# Reading a nanobody interface with a DUF4286 protein

The starting design is a nanobody (VHH) of 118 residues, modelled against the β-strands and neighbouring loops of a DUF4286 domain-containing protein from Bacteroidota.

Target sequence: MYIYNVTINIENSVHDQWLEWMKSEHIPAMLDTGKFSKALMTKVQVEEEMGGVTYSIQYRTDSKETLQRYYEENADELRAQSRVFEGKFVAFRTELEIVCEQ

Starting design: QVQLQESGGGLVQPGGSLRLSCAASGFTFSSYPMSWVRQAPGEGREWVSSIETIGGDKYYADSVKGRFTIARDNVKNTLYLLMDSLKSDDTAVYYCARGALPALLDSWGQGTQVTVSS

Residues are numbered sequentially along each chain, not by an antibody scheme. Every structure and outcome here reflects a computed prediction of the interface, and none comes from an experiment.

In the binder's CDR2, Tyr59 lies along target residues Phe89 to Ala91, while Glu52 and Asp57 form salt bridges with target Arg93. Asp57 also pairs with target Arg79. CDR3 lays Ala100 and Leu101 against target Phe92. The framework takes part too, with Trp47 on target Val90 and Arg45 paired with target Glu49.

Each design makes one substitution in the template, meaning the best design so far.

## 1. G55L

With G55L in CDR2, the modelled interface improves. Glycine has no side chain and makes no lasting contact here, whereas leucine reaches target Tyr71, Arg79 and Arg93. Its neighbour Ile54 also gains contacts with target Tyr71, Thr94 and Glu95. Arginine has a hydrocarbon stem beneath its charged tip, so these arginines and the tyrosine plausibly offer leucine a nonpolar surface. This design becomes the template.

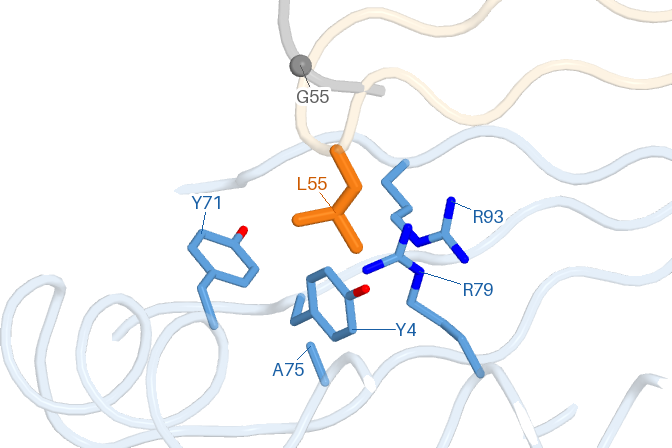
G55L beside target Tyr71, Arg79 and Arg93, with the old residue in gray, the new side chain in orange and target residues in blue. Here and below, any dashes link polar atoms that lie close in one sampled model; the text goes by what most predictions agree on, which may be fewer bonds.

## 2. I54W

One position earlier, I54W is computed to be unfavorable. Tryptophan keeps isoleucine's contacts with target Tyr71, Arg93 and Glu95 but loses Thr94, and binder Leu55 comes away from Tyr71. The large indole may disturb how the two neighbours fit together.

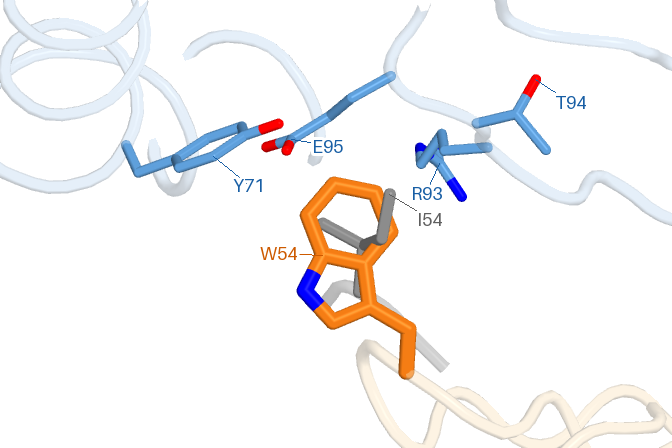
I54W with target Tyr71, Arg93, Thr94 and Glu95.

## 3. Y59K

The modelled interface deteriorates sharply with Y59K in CDR2. Tyrosine rests on target Phe89, Val90 and Ala91 and hydrogen-bonds to the Ala91 backbone. With lysine, no reliable arrangement is predicted, so new contacts cannot be described. A flexible, charged chain is probably a poor replacement for a flat ring against a strand.

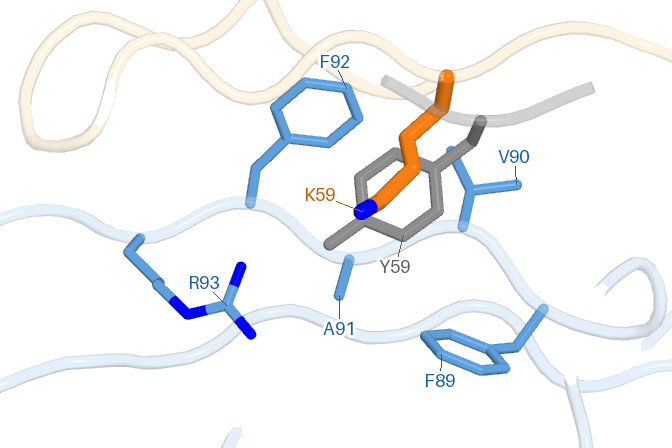
Y59K beside the target stretch from Phe89 to Arg93.

## 4. A100Y

In CDR3, A100Y leaves the modelled interface about as good as before. Alanine sits against target Phe92, while tyrosine only grazes Phe92 and Thr94. Binder Leu101 loses target Asn9, Val90 and Phe92, but binder Pro102 picks up the last two and binder Ser50 meets Phe92. These shifts may cancel out. The template keeps Ala100.

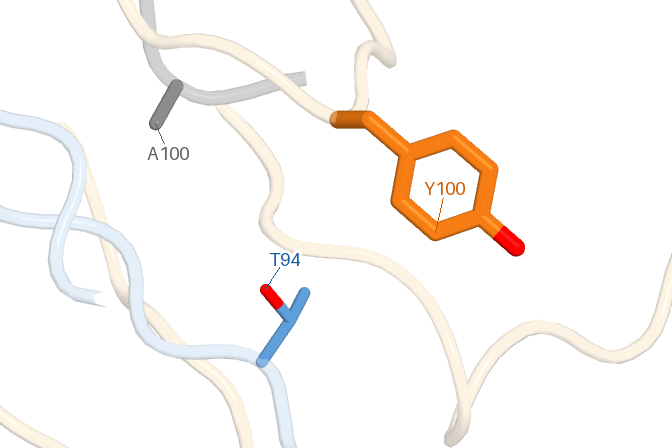
A100Y near target Thr94.

## 5. I54L

I54L is computed to be roughly neutral. Leucine holds on to target Arg93 and Glu95 but gives up Tyr71 and Thr94. Those losses do not explain the even result, though a similar size and nonpolar character may be enough here. Ile54 stays.

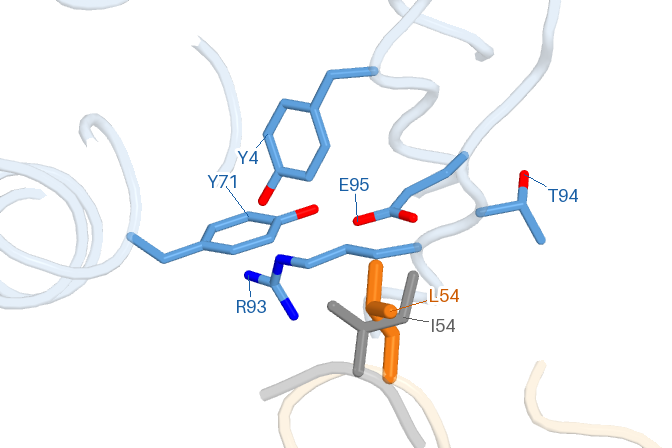
I54L among target Tyr71, Arg93, Thr94 and Glu95.

## 6. Y59Q

Y59Q is computed to be strongly unfavorable. The prediction settles on no trustworthy placement. Glutamine can form hydrogen bonds, but it probably cannot reproduce tyrosine's broad contact with target Phe89 to Ala91.

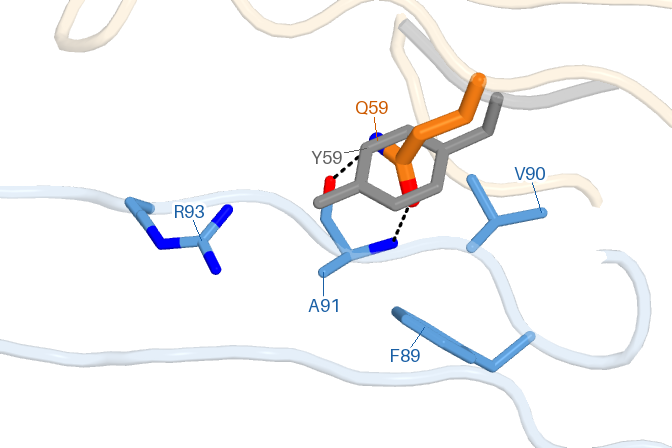
Y59Q with target Phe89, Val90, Ala91 and Arg93.

## 7. L55I

With L55I, the modelled interface deteriorates. Isoleucine still meets target Arg79 and Arg93 but no longer touches Tyr71. The two side chains are isomers, which points to shape: branching nearer the backbone may leave less bulk where the target's ring lies.

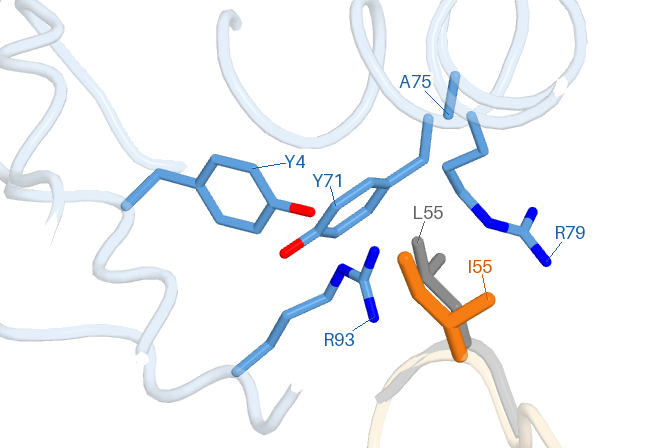
L55I facing target Tyr71, Arg79 and Arg93.

## 8. Y59L

Y59L makes the modelled interface deteriorate greatly. Tyrosine's contacts with target Phe89 to Ala91 give way to an uncertain arrangement. Leucine is nonpolar but has neither ring nor hydroxyl, suggesting that hydrophobicity alone is insufficient.

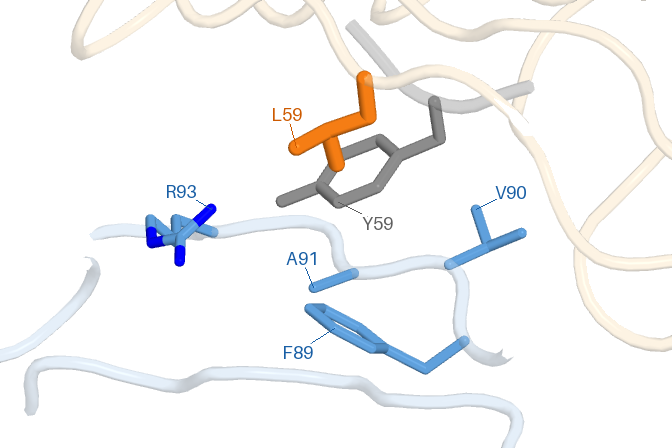
Y59L alongside target Phe89, Val90, Ala91 and Arg93.

## 9. Y59R

For Y59R, the computed effect is highly unfavorable. No dependable binding geometry emerges to compare with tyrosine's fit along the strand. Arginine has a flat, hydrogen-bonding tip, but its positive charge may be unwelcome near target Arg93.

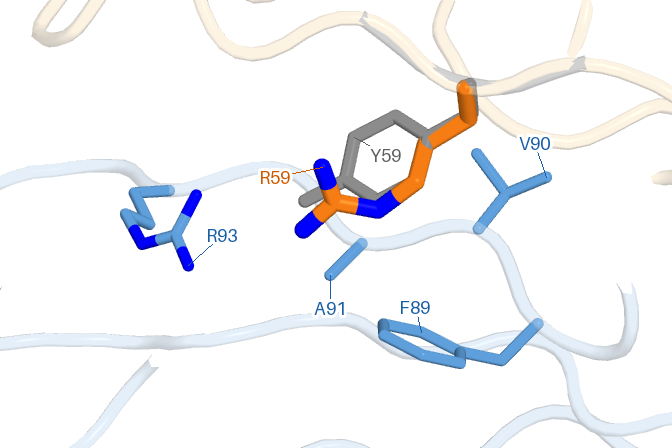
Y59R laid onto the template's pose, with target Phe89, Val90, Ala91 and Arg93.

## 10. L55F

The modelled interface improves with L55F. Phenylalanine retains leucine's contacts with target Tyr71, Arg79 and Arg93 and adds Ala75. The ring seems to cover this largely helical patch more fully. That apparently outweighs losses nearby, including the hydrogen bond from binder Glu52 to the backbone of target Arg93. Phe55 is carried forward.

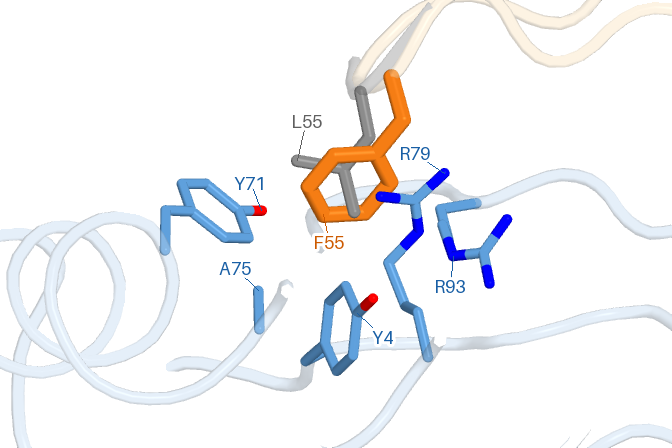
L55F with target Tyr71, Ala75, Arg79 and Arg93.

## 11. L101H

The CDR3 substitution L101H is computed to be unfavorable. Leucine spans target Asn9, Val90 and Phe92, whereas histidine contacts only Thr7. The more polar ring probably suits the valine and phenylalanine surface less well.

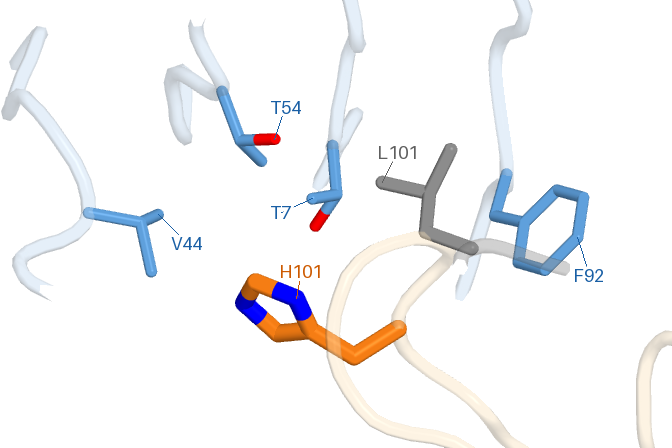
L101H near target Thr7, Val44, Thr54 and Phe92.

## 12. I54E

Under I54E, the modelled interface deteriorates markedly. Isoleucine touches target Tyr71, Arg93 and Glu95, while glutamate finds no stable partner, and binder Phe55 loses target Ala75. Lost nonpolar packing and repulsion from Glu95 are both plausible causes. Having an arginine nearby does not guarantee a salt bridge.

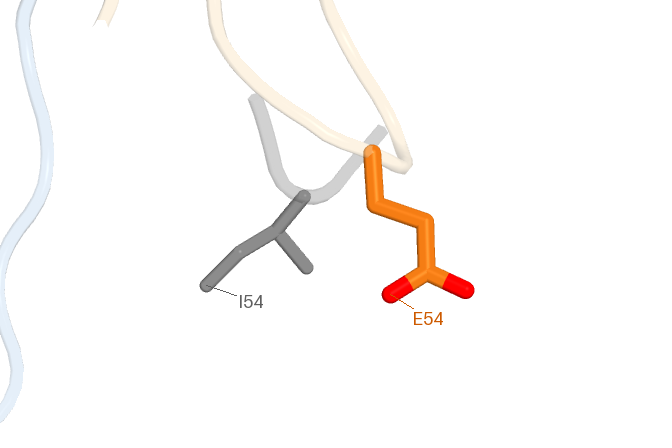
I54E, with no target residue close enough to be drawn.

## 13. Y59I

Y59I is computed to be very unfavorable. Isoleucine keeps contact with target Val90, but the packing against Phe89 and Ala91 disappears along with the backbone hydrogen bond. A short, branched chain seems able to do only part of tyrosine's job.

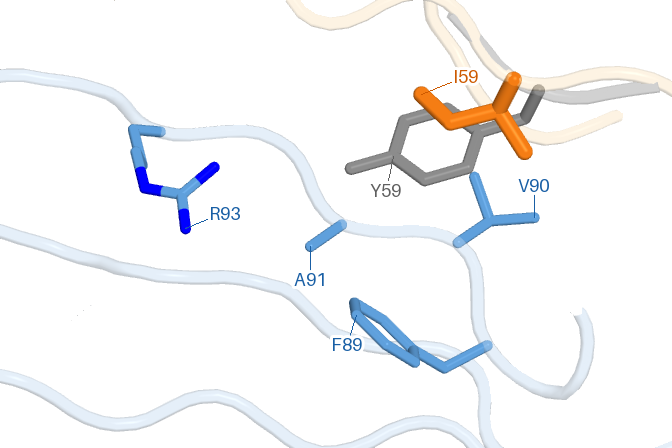
Y59I beside target Phe89, Val90, Ala91 and Arg93.

## 14. T53P

T53P in CDR2 makes little difference to the modelled interface. Threonine and proline each just brush target Arg93, and the surrounding contacts persist. The loop appears to tolerate proline's restricted backbone without profiting from it, and the template retains Thr53.

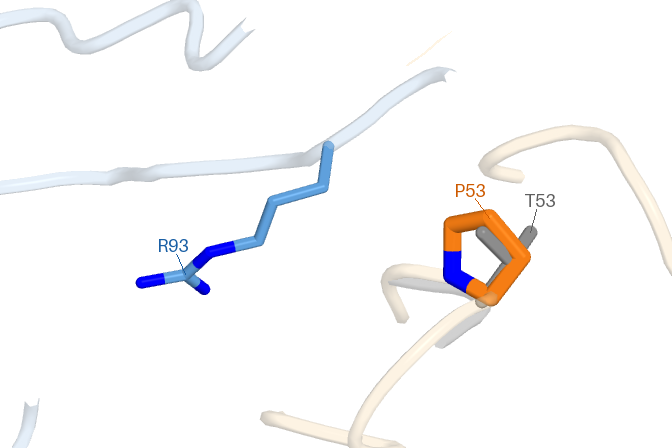
T53P next to target Arg93.

## 15. L105A

With L105A in CDR3, the modelled interface improves greatly. Neither leucine nor alanine makes sustained contact with the target, and the only other change is that binder Pro102 leaves target Met50. The contacts do not explain the gain, although a smaller side chain might let the loop settle more comfortably. Ala105 joins Phe55 in the template.

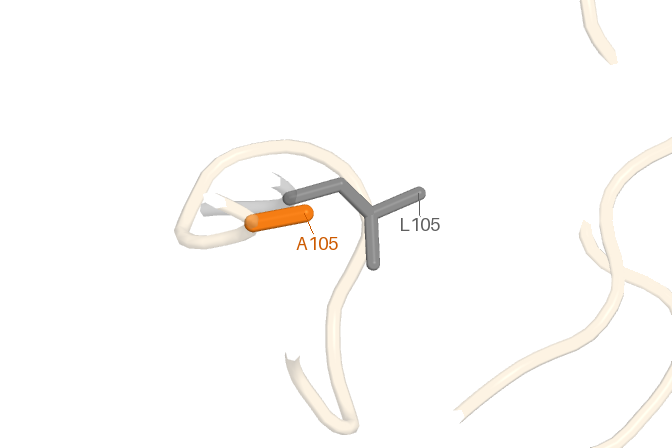
L105A, with no target residue near enough to show.

## 16. F55P

The computed effect of F55P is strongly unfavorable. Phenylalanine covers target Tyr71, Ala75, Arg79 and Arg93, while proline merely skims Arg79. Binder Ile54 also loses its packing against target Tyr71, Arg93 and Glu95. Proline probably both removes contact surface and reshapes the loop.

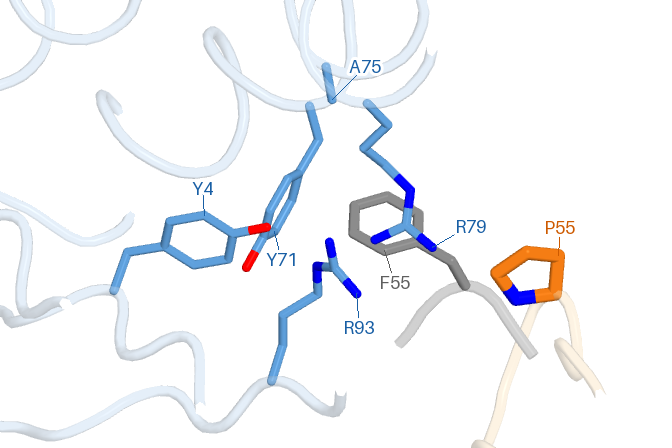
F55P facing target Tyr71, Ala75, Arg79 and Arg93.

## 17. Y59L

When Y59L is made in the template carrying Phe55 and Ala105, the modelled interface again deteriorates severely. This time leucine can be placed, touching target Val90 but missing Phe89, Ala91 and the backbone hydrogen bond. Gains elsewhere do not appear to make tyrosine dispensable.

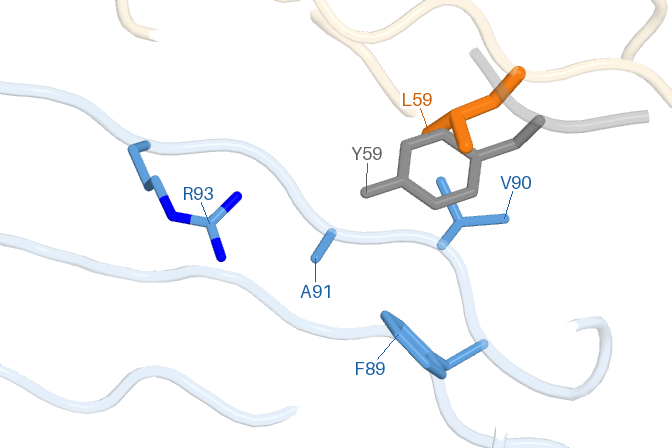
Y59L with target Phe89, Val90, Ala91 and Arg93.

## 18. L101N

L101N is computed to be far less favorable than the template. Asparagine leaves leucine's site on target Asn9, Val90 and Phe92, hydrogen-bonds to target Glu48 and Thr54, and touches Met50. Meanwhile, binder Ala103 loses its packing and backbone hydrogen bond with Glu48. New hydrogen bonds largely replace bonds to water, so they may not repay the lost nonpolar contact.

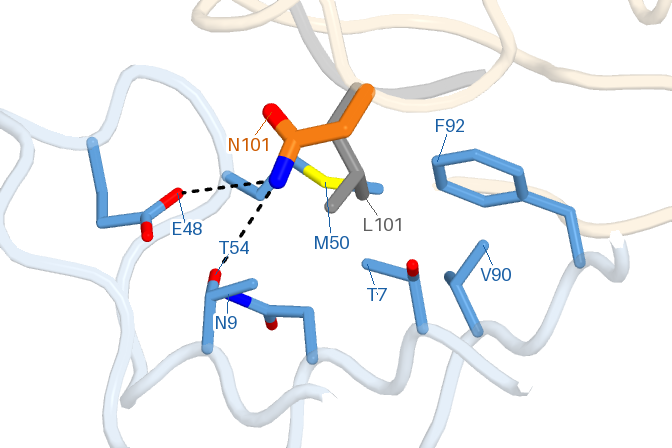
L101N among target Asn9, Glu48, Met50, Thr54, Val90 and Phe92.

## 19. A100W

With A100W, the modelled interface deteriorates. Alanine touches only target Phe92, while tryptophan also spreads over target Thr7, Ile8, Asn9, Thr54, Val90 and Ala91. However, binder Leu101 leaves Phe92 and meets target Glu48. The indole seems to compete for a surface that leucine already suits, so broader contact need not mean a better fit.

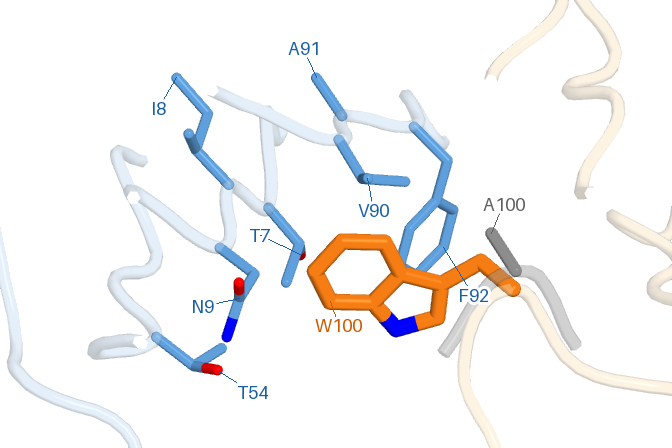
A100W against target Thr7 to Asn9, Thr54 and Val90 to Phe92.

## What this target wants from a binder

The best design is design 15, which differs from the start by G55F and L105A. Its interface is predicted with confidence and is computed to be far more favorable than the starting one.

Final sequence: QVQLQESGGGLVQPGGSLRLSCAASGFTFSSYPMSWVRQAPGEGREWVSSIETIFGDKYYADSVKGRFTIARDNVKNTLYLLMDSLKSDDTAVYYCARGALPALADSWGQGTQVTVSS

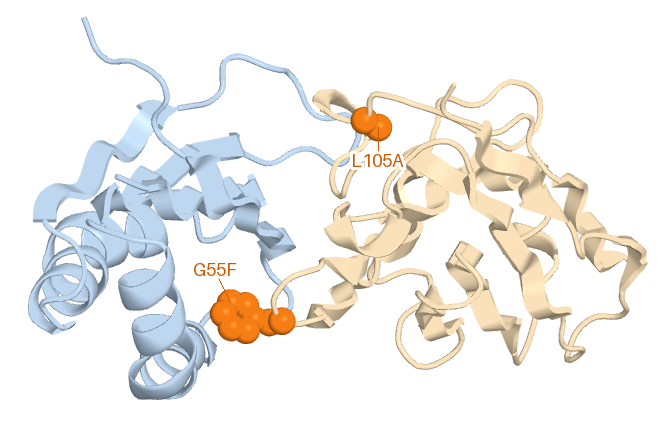
The whole final complex, with the target in pale blue, the binder in pale orange and the side chains of Phe55 and Ala105 as orange spheres.

The predictions favor tyrosine at binder position 59, where it lies along target Phe89 to Ala91 and hydrogen-bonds to the backbone. Every replacement tried, whether charged, polar or aliphatic, fares far worse, though other aromatics remain untested.

At binder position 55, they favor a broad nonpolar side chain that reaches target Tyr71 and Ala75, with phenylalanine ahead of leucine and leucine ahead of isoleucine. Glycine and proline are best avoided there. Binder position 54 prefers isoleucine or leucine to tryptophan and especially to glutamate. The binder's Arg45, Glu52 and Asp57 supply modelled salt bridges, but no substitution tests their contribution.

In CDR3, the predictions favor Leu101 over histidine or asparagine for covering target Val90 and Phe92. Alanine is enough at binder position 100, where tyrosine brings no net gain and tryptophan is unfavorable. Alanine is also strongly preferred to leucine at binder position 105, even though neither holds a contact with the target.